Editing an antibody Fv against a DUF3906 family protein

The target, a DUF3906 family protein from Bacillales: MIHQYELNFSVMYSGKVTGSQSTIIPASSLEEANEKLQSEVKRRLGKCSIKVNAASLCVSEDSRYRVGLK

The starting Fv: VH: EVQLVESGGGVVQPGGSLRLSCAASGFTSNDYYMSWIRQAPGKGLEWVSGIIWNLSLAYYRDSVKGRFTISRDNSRKTLYLQMNSLRAEDTAVYYCARGPLISDPYNYTQYWGQGTTVTVSS VL: DIVMTQTPLSLPVTPGEPASISCRSNQDLLDKLGYTWLEWYLQKPGQSPRLLIYKASNRFSGVPDRFSGSGAGTDFTLRISRVEAEDVGVYYCMQDRQGPYTFGQGTKVDIK

Predicted complex (target, then binder):
Amino acid sequence: MIHQYELNFSVMYSGKVTGSQSTIIPASSLEEANEKLQSEVKRRLGKCSIKVNAASLCVSEDSRYRVGLK
Amino acid sequence: EVQLVESGGGVVQPGGSLRLSCAASGFTSNDYYMSWIRQAPGKGLEWVSGIIWNLSLAYYRDSVKGRFTISRDNSRKTLYLQMNSLRAEDTAVYYCARGPLISDPYNYTQYWGQGTTVTVSS
Amino acid sequence: DIVMTQTPLSLPVTPGEPASISCRSNQDLLDKLGYTWLEWYLQKPGQSPRLLIYKASNRFSGVPDRFSGSGAGTDFTLRISRVEAEDVGVYYCMQDRQGPYTFGQGTKVDIK
């Protein structure tokens, strides 16, 4: 079952840490959503670190359900 | 229909500057990965820089870092490459290209513009 | 940086015959999710490059089925089962496993 996860994250890139940003990632689990985010950002920016600050399951267009990251 | 049209190429002296533009049409989302790829005369393809459009996060090949700046304008659907401190080795046809969405990398779409020529000569 | 090496650099062909192009990377292109980030492009004379194959073996939309990609890890092959005159041009492999993205040197395919 594919769900829509909203991940809020920050990126450490070239010695700077960005402000938090969000994106919605389709995945079958939170773990997969996190792996997809890590992979896609690193693939495109090269050497960087990604910190996921919060995650939510998108229940509808306007509804989010906070989920755990561990 | 997605179209990418580059412009802004020309002839400049070493140390000069140019700004390339890539006008994009037919986009339905703002989270595409966009990049510049160049090809020196008679040579192969070389990736130059890319930007994650919605995040405004960019990456550069080492030889242009500090001299080139990729940017975008959401309202005009335009990608830019500001090129400063140009050198003879920057002479090339510059293509813009649209890669996959960051949010769904398995939904692959790849589009290239026609290219714009930059010549750096004394 | 990941280095991509193509062989041969020049490949004269006769229409109707098969052709193969090899591409080797100095690092594994497989990610944790099981995807191999290797693409093949064709640049026909006077044209922009166009995508043929993505993730090592998937044909892009509209690409004829005479084109196929194979390989894993660090060794990859593009195969044309029966070359046609319209297939002439320069073929590039590219890795998008990690930035900076890098291309092979190109393989020029010409009619003998």

Residues are numbered sequentially along each chain. Binder residues are marked VH or VL, and unmarked ones belong to the target.

The site spans a helix and neighbouring strands. In the starting design, CDR-H2 covers a largely nonpolar patch around F9, V11, Y13 and L45. CDR-H3 meets the helix at K36, E40 and R44, while the light chain touches E35 and K36 and surrounds R43. All structures and binding changes here are computed, and none is measured. Each trial edits the current lead, which at first is the starting design.

Q: What does VH A58S, in CDR-H2, do?

A: Predicted binding is essentially unchanged, and the edit is not kept. Both alanine and serine hydrogen-bond to Y13 through their backbone, so the added hydroxyl seems to contribute little.

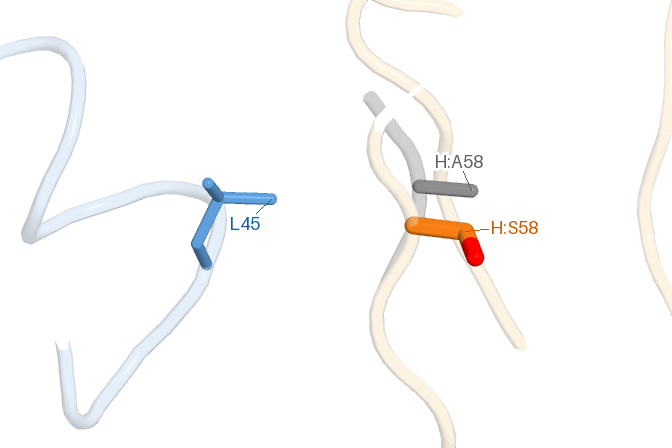
VH A58S near target L45, with the old side chain gray, the new one orange and target residues blue. The close-ups each come from a single predicted structure, whose polar contacts are dashed; only those that persist from model to model count as bonds in the text.

Q: How does VL L33D fare in CDR-L1?

A: It is a predicted loss. Leucine rests against E35 and K36 on the helix, whereas aspartate makes no lasting contact. These charged residues have hydrocarbon stems, which a short, charged side chain is probably ill suited to cover.

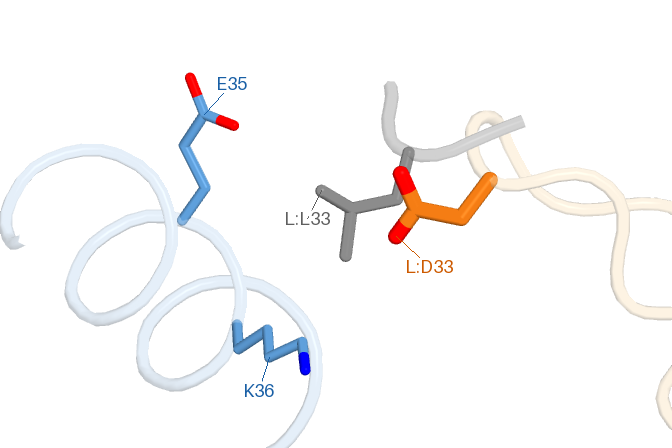
VL L33D with target E35 and K36.

Q: What follows from VH I52Y in CDR-H2?

A: The edit is expected to reduce affinity. Isoleucine touches both R44 and L45. Tyrosine stays against R44 and hydrogen-bonds to it but loses L45, and the contacts of VH I102 with R44 and VL Y101 with R43 also go. The new bond apparently does not repay the disturbed packing.

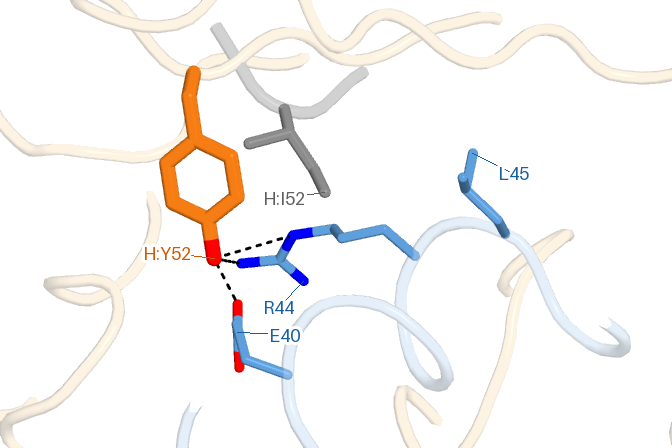
VH I52Y with target E40, R44 and L45.

Q: And VH D31N, in CDR-H1?

A: This is a large predicted gain, and it becomes the current lead. Aspartate has no stable contact, and asparagine only grazes S22 and T23. Elsewhere, VH L55 gains V11 and T18, and VH I102 moves from R44 to I25, while VH Y33 loses its hydrogen bond to the R44 backbone and VH Y59 loses G46. Removing the charge may let the heavy chain settle against the strands, though asparagine's own contacts cannot explain so large an effect.

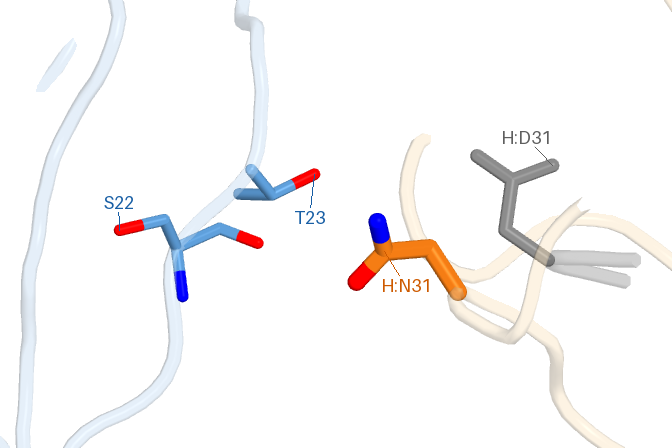
VH D31N with target S22 and T23.

Q: What happens with VL L33K?

A: Predicted binding is much weaker. Lysine only brushes E35 and K36, where leucine fits closely, and VL Y35 loses its contact with K36. A positive charge might seem to suit E35, but it also lies near K36, and no salt bridge appears.

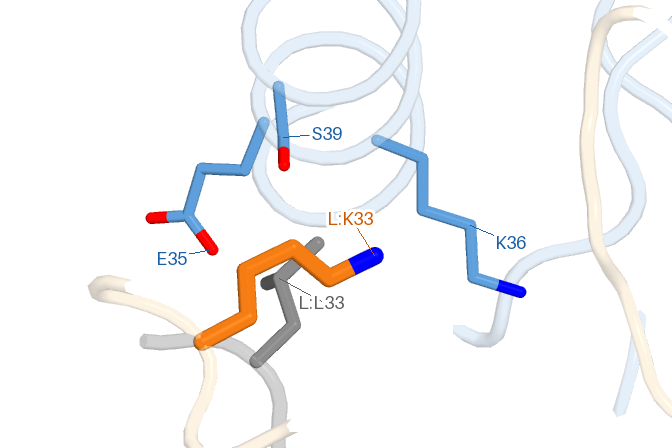
VL L33K with target E35, K36 and S39.

Q: What is the effect of VH S103N in CDR-H3?

A: It is computed to be strongly unfavorable. In the current lead, serine hydrogen-bonds to R43 and, through its backbone, to E40. Asparagine trades both for one bond to the I24 backbone, while VH I52 loses V41 and VH L55 loses V11 and T18. The larger side chain may not fit where serine sits against the helix.

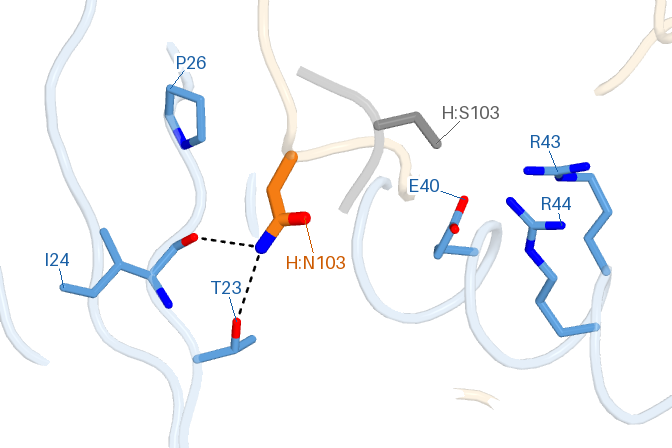
VH S103N with target I24, E40 and R43.

Q: How does VH I102H, one position earlier, compare?

A: It is predicted to impair binding. Isoleucine spans T23, I25 and E40, linking strand to helix. Histidine keeps only E40, adding a backbone hydrogen bond to it, and the Fv shifts on the target. New bonds form to Q21 and K42, but CDR-H2 loses packing on V11, T18 and L45. The polar ring seems a poorer match for the strand.

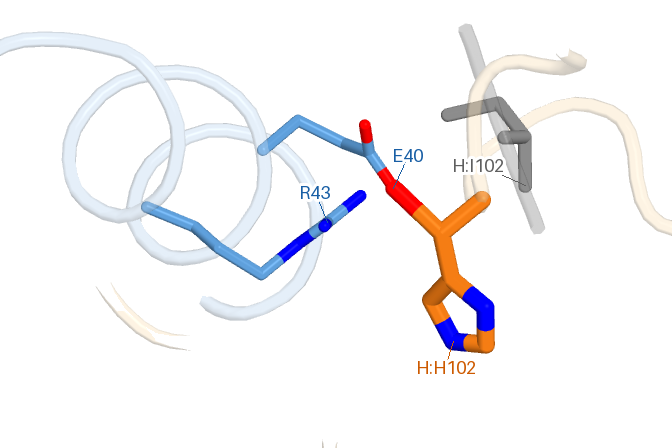
VH I102H with target E40 and R43, the old binder overlaid on the new pose.

Q: What comes of VL Y101F in CDR-L3?

A: Predicted binding is weaker. Tyrosine lies against R44 and hydrogen-bonds to the R43 backbone. Phenylalanine touches both arginines but lacks the hydroxyl, so the missing bond is the likely cost.

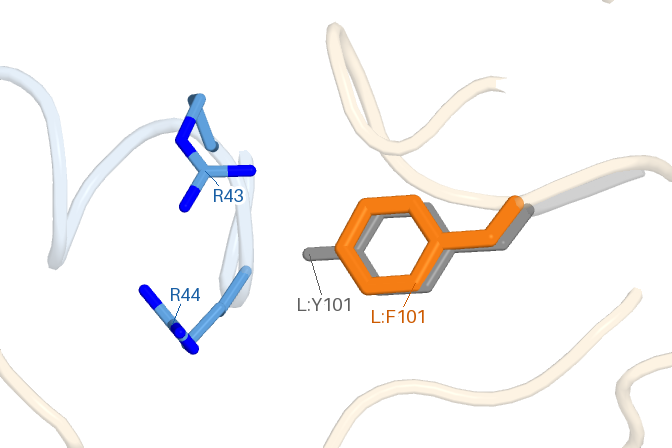
VL Y101F with target R43 and R44.

Q: What about VH L101D in CDR-H3?

A: The result is a large predicted loss. Leucine packs against R44 and makes a backbone hydrogen bond to it, while aspartate hardly reaches it despite the complementary charge. VH S103 loses its bonds to E40 and R43, and VH I102 slips from I25 to R44. New bonds from VH Y33 and VH N54 do not compensate, suggesting that leucine helps hold the loop in place.

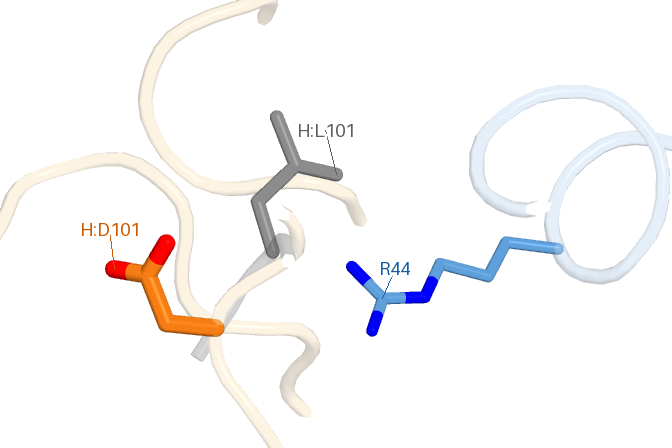
VH L101D with target R44.

Q: Where does VH L55A, in CDR-H2, lead?

A: It is expected to reduce affinity sharply. Leucine covers F9, V11, T18 and Q21, and alanine holds none of them. The Fv repositions, gaining contacts with F9, K36 and E40 through other residues but losing ones with Y13, I25 and V41. Leucine's nonpolar bulk appears to anchor this side of the interface.

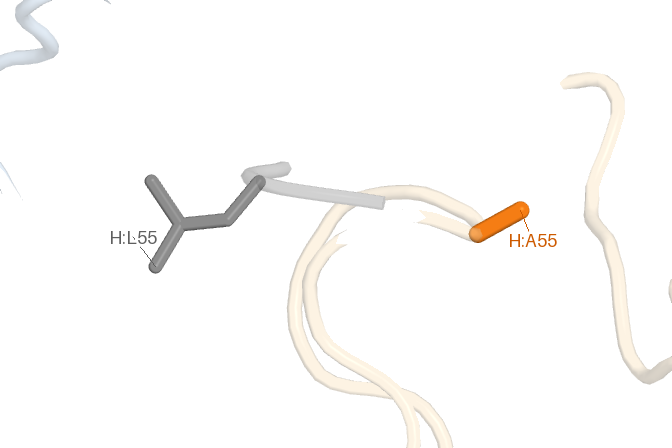
VH L55A, with the old binder overlaid on the new pose and no target residue near enough to show.

Q: What does VL Y101L do?

A: Predicted binding is much weaker. Leucine loses tyrosine's bond to R43 and its packing on R44, keeping only a glancing contact with R43. The backbone bonds from VH L101 to R44 and VH S103 to E40 also disappear. Set beside phenylalanine's smaller loss, this suggests that both ring and hydroxyl matter.

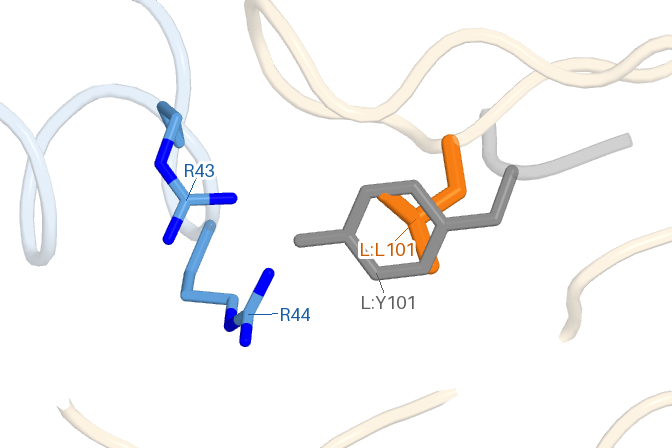
VL Y101L with target R43 and R44.

Q: How does VH I102R turn out?

A: It is computed to be highly unfavorable. Arginine hydrogen-bonds to the I24 backbone but gives up the packing on T23, I25 and E40, and forms no salt bridge with E40. Neighbouring VH S103 loses both its bonds. A long, charged side chain seems unable to fill isoleucine's place.

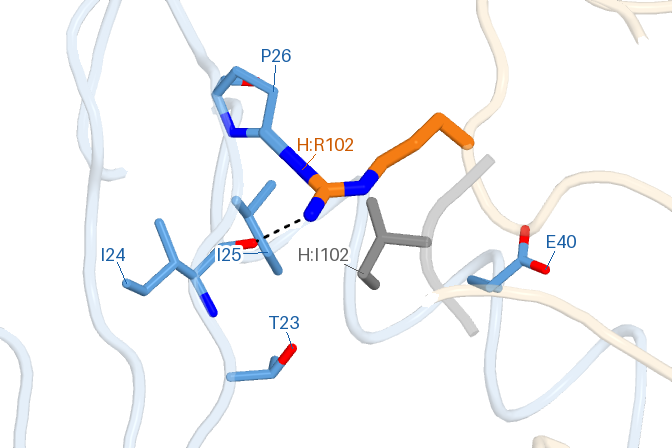
VH I102R with target T23, I24, I25 and E40.

Q: And VH I102L?

A: This is predicted to impair binding greatly. Leucine keeps I25 and E40 but exchanges T23 for L37. VH L101 gains E40 but loses its bond to R44, and CDR-H2 loses contacts with V11 and V41. Since even an isomer fares poorly, isoleucine's branching next to the backbone probably matters as well as its nonpolar character.

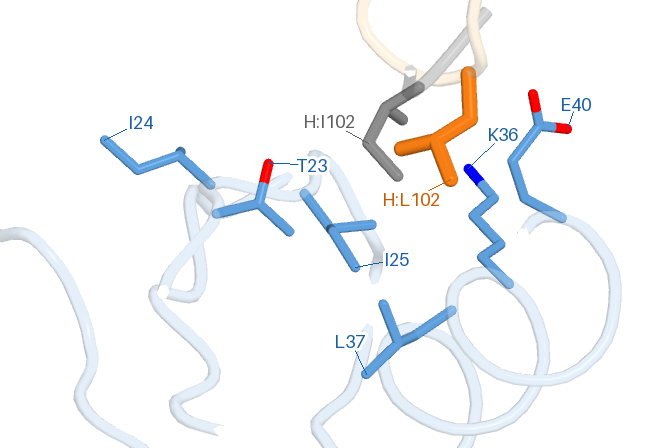
VH I102L with target T23, I25, L37 and E40.

Q: What changes with VH A58P?

A: Predicted binding stays about level, and alanine remains. The backbone bond to Y13 survives, presumably through the carbonyl, since proline has no amide hydrogen. As with serine, the side chain seems to matter little.

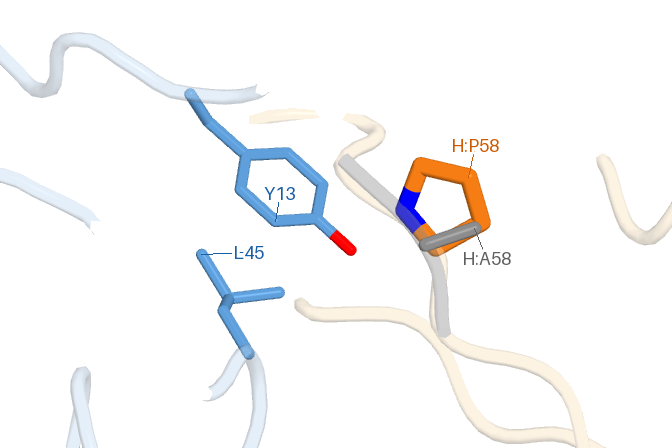
VH A58P with target Y13 and L45.

Q: What is the result of VL L33G?

A: It is a predicted loss. Without a side chain, the contacts with E35 and K36 vanish, and VL Y101 also loses R44. Glycine adds no charge, so lost packing is the likeliest thread linking all three replacements here.

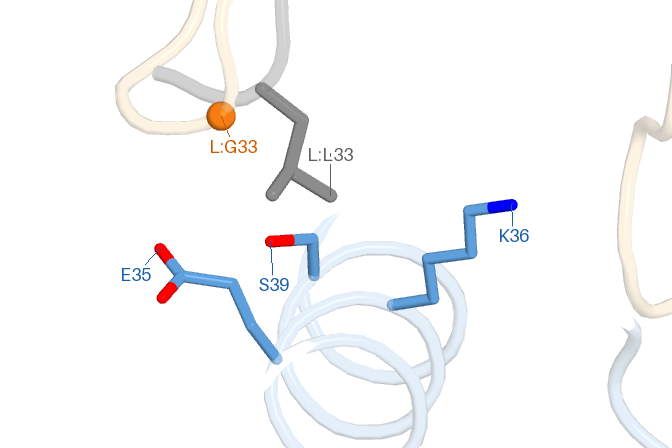
VL L33G with target E35, K36 and S39.

Q: How does VL D31R, in CDR-L1, perform?

A: It is expected to reduce affinity substantially. Aspartate only skims S39, whereas arginine hydrogen-bonds to it and lies against R43. Bonds to Q21 and K42 appear elsewhere, but VH L55 loses V11 and T18, and VH L101 loses its bond to R44. Those losses, perhaps with repulsion from R43, seem to outweigh the new contacts.

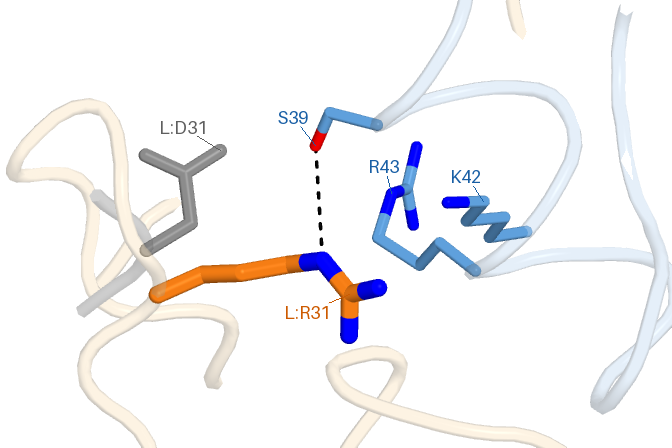
VL D31R with target S39, K42 and R43.

Q: What does VH Y59D do in CDR-H2?

A: There is no clear predicted change, and tyrosine stays. Its packing on L45 gives way to a faint contact between aspartate and R44, so that packing appears dispensable.

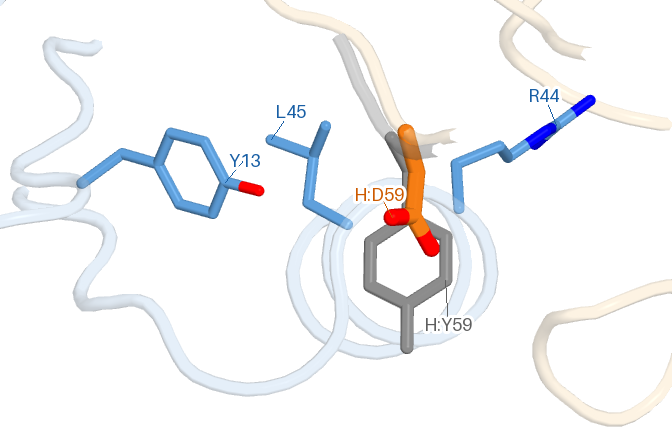
VH Y59D with target Y13, R44 and L45.

Q: What happens with VH N54I, in the same loop?

A: It is expected to enhance affinity and becomes the current lead. Asparagine scarcely meets Q21, while isoleucine packs against F9 and Q21 and makes a backbone hydrogen bond to Q21. It plausibly extends the nonpolar cover that VH L55 gives the strands.

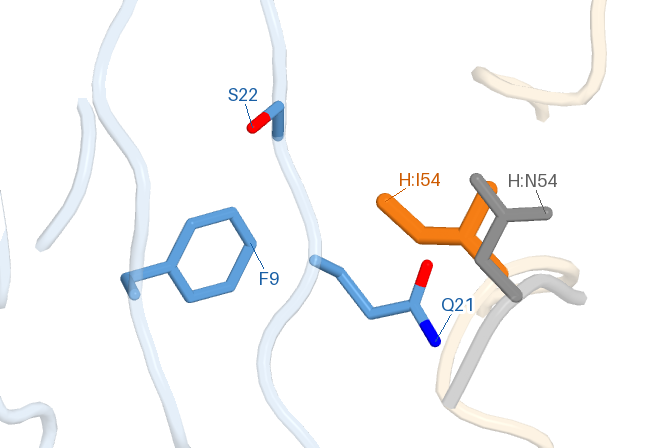
VH N54I with target F9, Q21 and S22.

The best design overall carries VH D31N/N54I. Its predicted binding is much stronger than the starting design's, and its interface is modelled with confidence.

Its sequence: VH: EVQLVESGGGVVQPGGSLRLSCAASGFTSNNYYMSWIRQAPGKGLEWVSGIIWILSLAYYRDSVKGRFTISRDNSRKTLYLQMNSLRAEDTAVYYCARGPLISDPYNYTQYWGQGTTVTVSS VL: DIVMTQTPLSLPVTPGEPASISCRSNQDLLDKLGYTWLEWYLQKPGQSPRLLIYKASNRFSGVPDRFSGSGAGTDFTLRISRVEAEDVGVYYCMQDRQGPYTFGQGTKVDIK

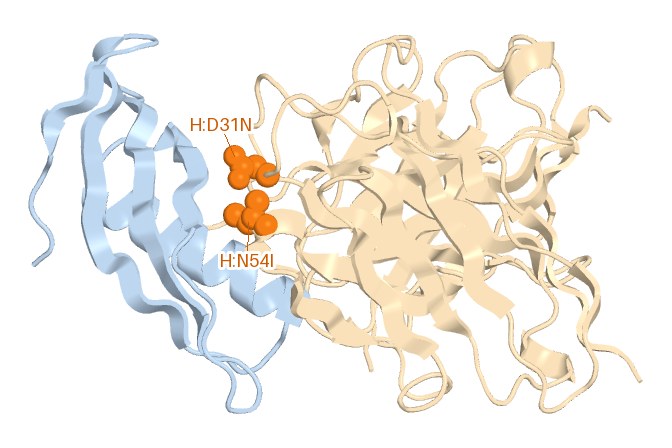
The final complex, with the target pale blue, the binder pale orange and the side chains that differ from the start as orange spheres.

On the strands, the predictions favor substantial aliphatic side chains, with VH I54 and VH L55 covering F9, V11 and Q21, and neutral asparagine over aspartate at VH 31. Between strand and helix they favor isoleucine at VH 102, followed by a small serine at VH 103. Around R43 and R44 they favor VH I52, VH L101 and the ring and hydroxyl of VL Y101, alongside the salt bridge from VL D96 to R43, which no trial tests. Against E35 and K36 they favor leucine at VL 33. VH 58 and VH 59 tolerate the changes tried. The predictions argue against shrinking the nonpolar anchors, replacing them with charges to match nearby target residues, or adding bulk that gains a hydrogen bond but disturbs packing elsewhere.